# Mutational analysis of a nanobody designed against a phage connector protein

The target was the phage gp6-like head-tail connector protein.

Target sequence: MDEQLIEDLTNYLEDDAETARMIPLSAKRAIRSFKKKRNYPSSYSDEKINSDMENCYDCIFDLALFFLVKQGAEFQGSHSESSVNRNWTSETEIYVNHGVFPFIGF

Starting nanobody (numbered sequentially): EVQLVESGGRLVRTGGSLRLSCAASGSLSGNSWVGWFRQAPGKEREVVALIILSNGTTWHADFVKGRFTISRDNAKNTVYLQMNSLKPEDTAVYYCAAYDDSTNKLYWGQGTQVTVSS

All structures and binding effects described here were predicted computationally, not measured experimentally.

## 1. N55S

Binder N55, in CDR2, only grazed target T89 and E93. With serine in its place, the nanobody was predicted to bind about equally well. S55 made no stable contact, suggesting that little depended on this peripheral side chain. The starting sequence remained the parent.

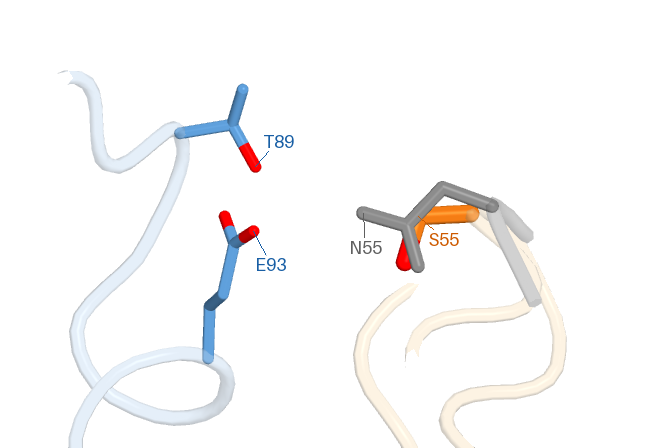
N55S beside target T89 and E93, with the old side chain in gray, the new one in orange and target residues in blue. Throughout, dashed lines are the polar contacts of just the one model drawn; some don't hold up in repeat predictions, and the text doesn't count them.

## 2. N104T

Binder N104, in CDR3, hydrogen-bonded to target K37. Mutation to threonine left predicted binding neither appreciably tighter nor looser. T104 had no lasting contact, and binder F37 lost its packing against target I104. The hydrogen bond appeared dispensable, and the parent was kept.

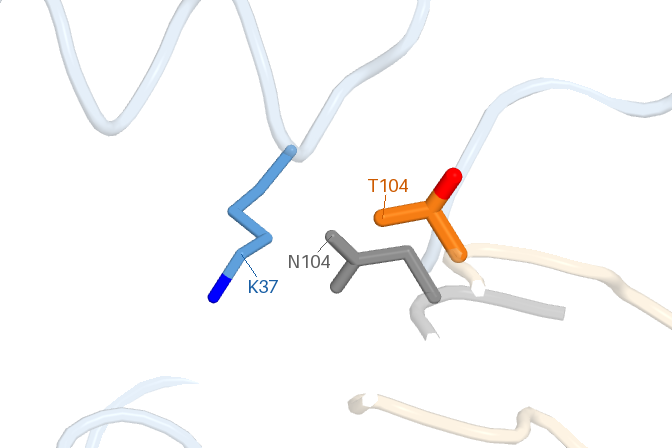
N104T beside target K37.

## 3. L106I

Isoleucine replaced binder L106, a CDR3 residue with no consistent target contact. The modelled effect was a tighter hold on the target. I106 packed against target P102, while binder N104 gained packing and a backbone hydrogen bond with target K37. The β-branched side chain may have seated the loop more favorably. This design became the parent.

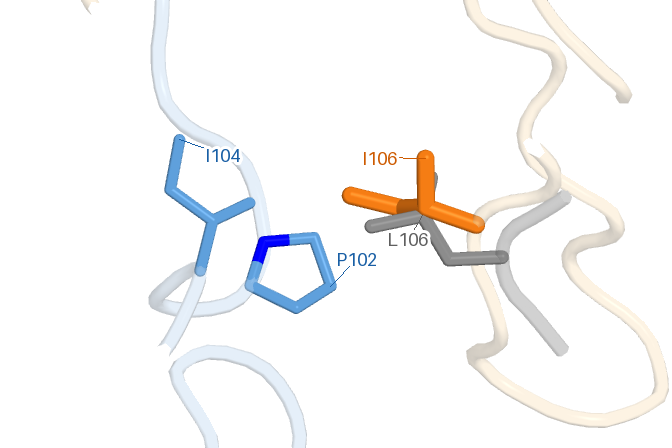
L106I beside target P102 and I104.

## 4. N104D

Binder N104 now lay against target K37 and hydrogen-bonded to its backbone. Computed affinity after N104D stood below that of the parent. D104 instead formed a salt bridge with the lysine, which also gained a hydrogen bond from binder Y99. The ion pair perhaps failed to repay the lost contacts and the cost of desolvating a carboxylate. The mutation was dropped.

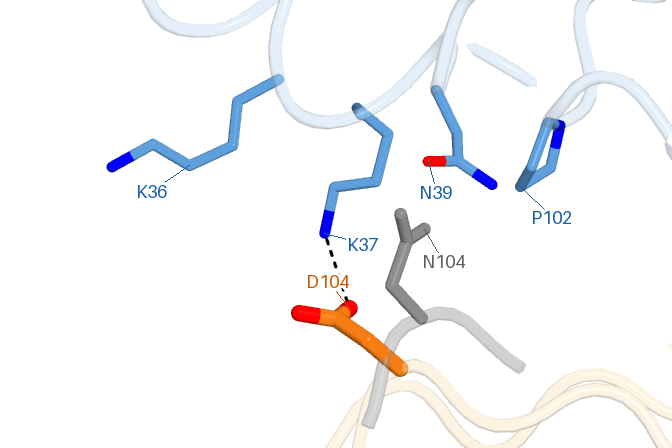
N104D beside target K36, K37, N39 and P102.

## 5. W33I

Binder W33, in CDR1, rested on target V96 and F101. The W33I variant was expected to bind more tightly than the parent. I33 kept both contacts and added target T92 and P102. Binder L50 gained target G99 and F101, and binder A97 also reached F101, although binder F37, V47 and W59 lost some packing. A compact aliphatic residue probably let its neighbors settle against this hydrophobic patch. W33I was carried forward with L106I.

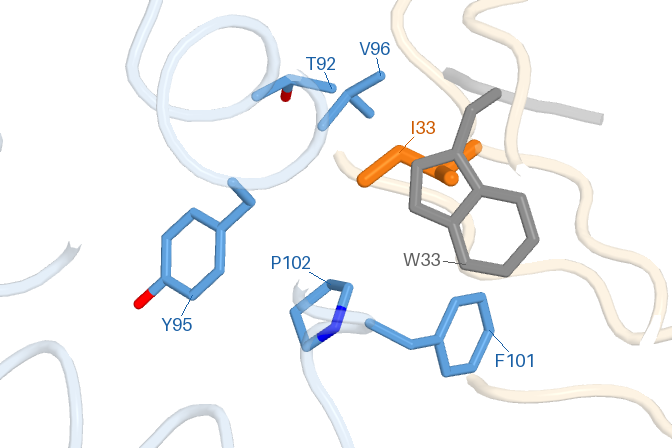
W33I beside target T92, Y95, V96, F101 and P102.

## 6. Y99E

Binder Y99, in CDR3, hydrogen-bonded to target K37 and packed against F101 and P102. With glutamate here, the nanobody was predicted to bind about as well as the parent. E99 retained that packing and formed a salt bridge with target K37, while contacts elsewhere were both gained and lost. Either residue could apparently offer a nonpolar stem and a polar tip. The parent was unchanged.

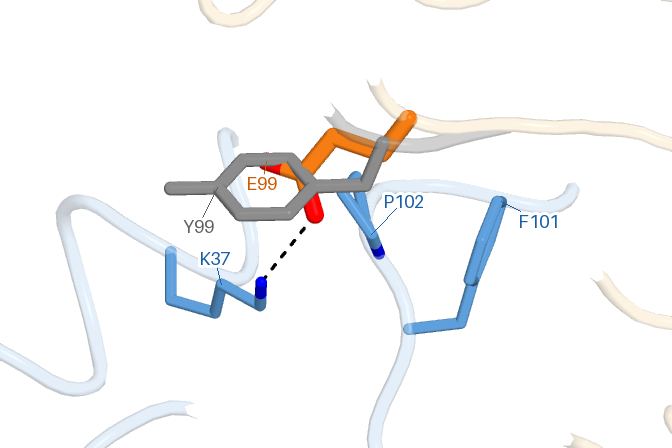
Y99E beside target K37, F101 and P102.

## 7. I33W and N104G

Binder I33 contacted target T92, V96, F101 and P102, whereas binder N104 now only brushed target K37. Together, I33W and N104G gave a far looser predicted binder. W33 lost target T92 and P102, and binder L50, A97 and Y99 all disengaged from target F101, despite gains elsewhere. The bulky indole plausibly held these neighbors away, and glycine may have loosened CDR3, but their shares of the loss were unresolved. Neither mutation was kept.

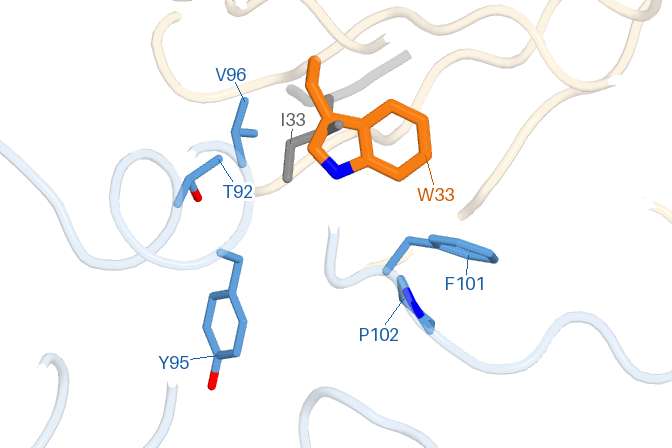
I33W beside target T92, Y95, V96, F101 and P102.

## 8. T57A

Alanine replaced binder T57, a CDR2 residue in marginal contact with target V96 and N97. The modelled hold on the target was essentially unchanged. A57 still skimmed target V96, consistent with an edge position that contributed little. The parent was retained.

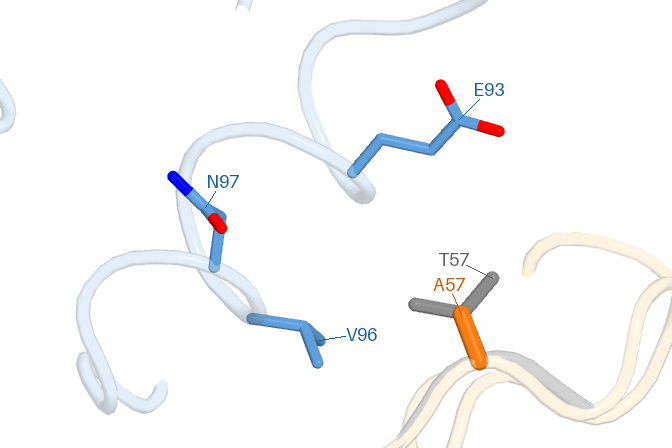
T57A beside target E93, V96 and N97.

## 9. I52N

Binder I52, in CDR2, packed against the helical target residues T92, E93 and V96. Predicted affinity after I52N stood roughly level with that of the parent. N52 lost the packing on target E93, but binder N55 hydrogen-bonded to that glutamate. Binder L50 also reached target V100, and binder D101 formed a salt bridge with target K37. These gains may have offset the reduced hydrophobic contact. The mutation was not adopted.

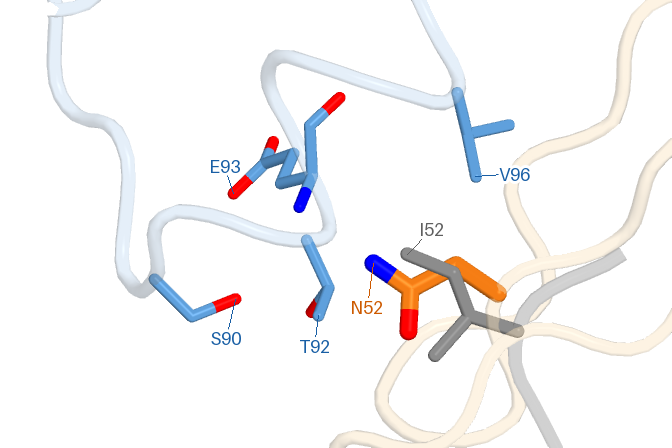
I52N beside target S90, T92, E93 and V96.

## 10. A97I

Binder A97, at the base of CDR3, touched target F101. The A97I variant was expected to bind about as tightly as the parent. I97 reached both F101 and F106 of the target, and binder D101 paired with target K37. There seemed to be room for a larger hydrophobic residue but no clear benefit, so alanine stayed.

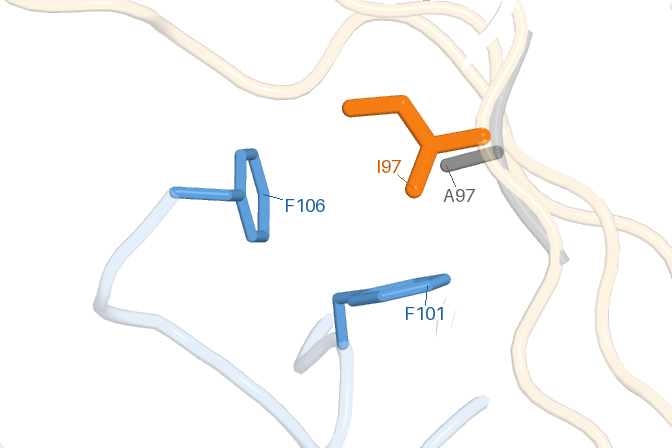
A97I beside target F101 and F106.

## 11. I33F and N55G

Binder I33 sat against target T92, V96, F101 and P102, while binder N55 had no persistent contact. With both mutations made, the nanobody was predicted to bind far worse. F33 touched the same residues and G55 remained unengaged. Elsewhere, changes included binder I106 shifting from target F103 to I104. The contacts did not explain so large a loss. Aromatic bulk at position 33 or a more flexible CDR2 could have contributed, and both mutations were discarded.

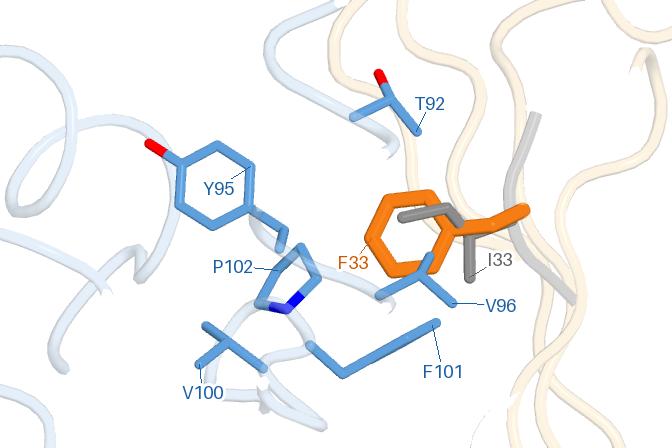
I33F beside target T92, Y95, V96, V100, F101 and P102.

## 12. W59N

Binder W59, in CDR2, covered target V96 and G99. Asparagine made the binder neither notably tighter nor looser in the prediction. N59 preserved this packing and hydrogen-bonded to the backbone of target V96 and N97, while binder L50 gained target V100. Polar bonds at the end of the helix probably compensated for the missing ring. The parent was kept.

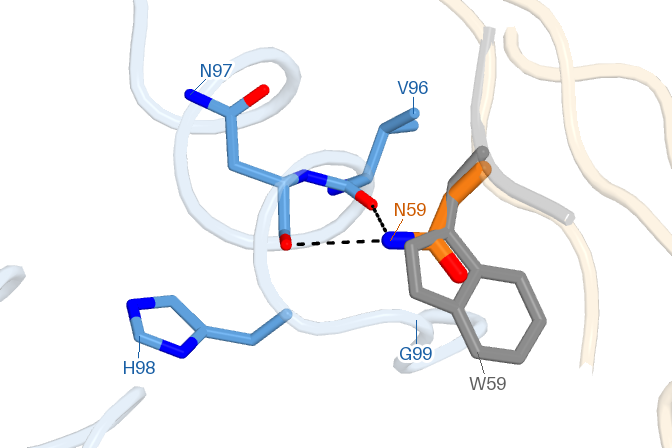
W59N beside target V96, N97, H98 and G99.

## 13. W59L

The same binder tryptophan, lying over target V96 and G99, was changed to leucine. The computed effect was a much looser hold. L59 touched target V96, N97, H98 and G99, but binder L50 lost target F101. Leucine offered neither a broad aromatic face nor side-chain hydrogen bonds, which may explain why it fared worse than both tryptophan and asparagine. It was rejected.

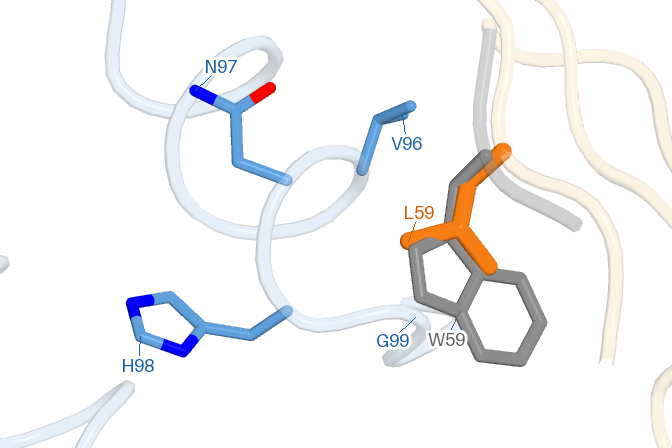
W59L beside target V96, N97, H98 and G99.

## 14. L50A

Binder L50, in CDR2, packed against target V96, G99 and F101. Modelled affinity after L50A fell below that of the parent. A50 scarcely reached target V96, and the truncation probably left a gap in the hydrophobic interface. A new salt bridge between binder D101 and target K37 apparently did not compensate. Leucine was retained.

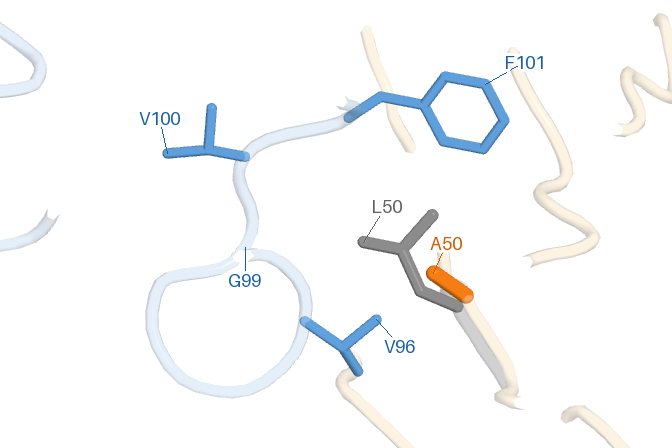
L50A beside target V96, G99, V100 and F101.

## 15. I33H

Binder I33 spanned target T92, V96, F101 and P102. The I33H variant was expected to bind less tightly than the parent. H33 lost target P102, and binder framework residues R45 and W108 lost target F106, although other contacts formed. A flat, polar ring presumably fitted this largely nonpolar site less well than isoleucine. The parent was unchanged.

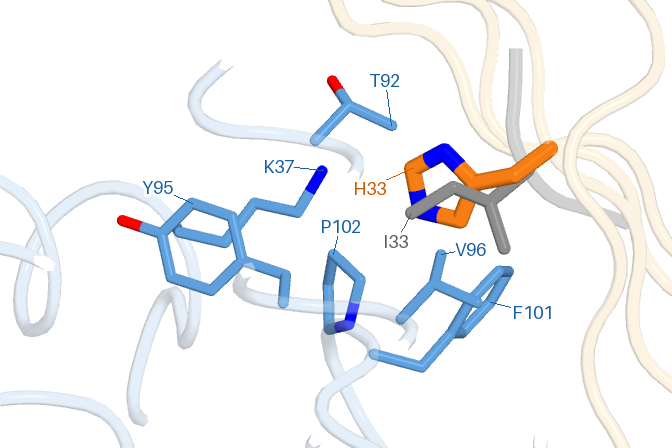
I33H beside target K37, T92, Y95, V96, F101 and P102.

## 16. I52L and D100N

Binder I52 contacted target T92, E93 and V96, while binder D100, in CDR3, had no stable target contact. Together, I52L and D100N yielded a tighter predicted binder than the parent. L52 kept target T92 and E93 but released V96, and N100 remained unengaged. Binder L50 gained target V100, and binder N55 hydrogen-bonded to target E93.

Both gains had also appeared with the neutral I52N mutation, so they did not by themselves explain the improvement. Leucine may have fitted the helix better, or removing a charge may have helped CDR3, but neither mutation was tested alone. Both were carried forward.

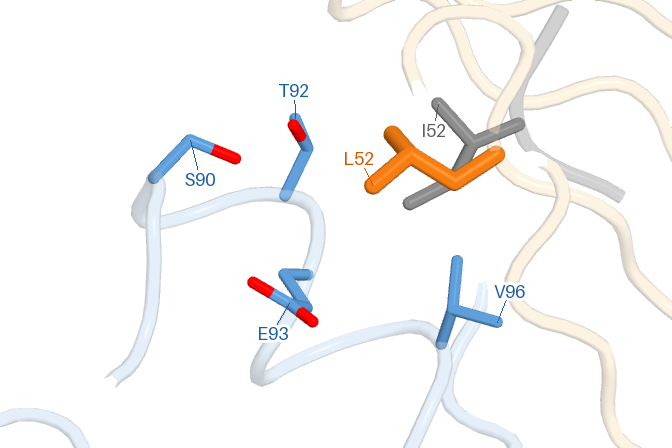
I52L beside target S90, T92, E93 and V96.

## Final design and interface preferences

The best design combined W33I, I52L, D100N and L106I. It was predicted to bind far better than the starting nanobody, with moderate confidence in the modelled interface.

Final sequence: EVQLVESGGRLVRTGGSLRLSCAASGSLSGNSIVGWFRQAPGKEREVVALILLSNGTTWHADFVKGRFTISRDNAKNTVYLQMNSLKPEDTAVYYCAAYNDSTNKIYWGQGTQVTVSS

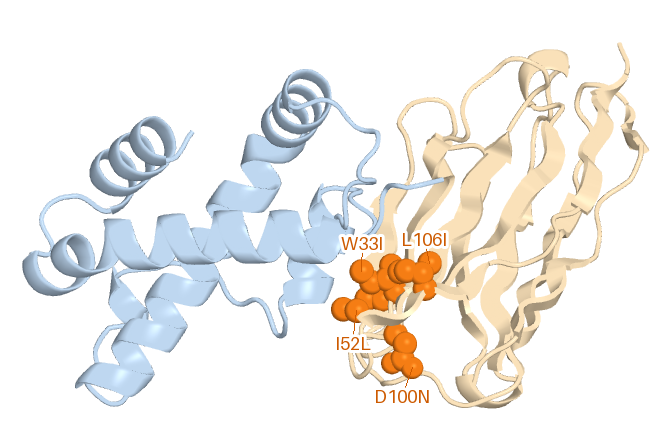
The final complex, with the target in pale blue, the binder in pale orange and side chains differing from the start as orange spheres.

The predictions favored a closely fitted hydrophobic surface over target T92 and V96 and the following loop, particularly F101 and P102. Binder position 33 did best with compact, branched isoleucine, and position 50 needed the reach of leucine rather than alanine. Isoleucine was preferred at binder position 106, where it finally lay against target F101 and F103. Binder A97 and Y99 also enclosed target F101, and framework residues F37, R45 and W108 covered target F106. Binder position 59 accepted either a broad tryptophan or a hydrogen-bonding asparagine, while L52 and N100 were supported only as a pair.

The predictions disfavored rings at binder position 33, alanine at 50, leucine at 59 and aspartate at 104. Both designs that introduced a loop glycine fared badly, though each also carried an aromatic residue at 33. No design that added a salt bridge to target K37 improved on its parent, so the predictions favored refining the hydrophobic fit over adding charge pairs.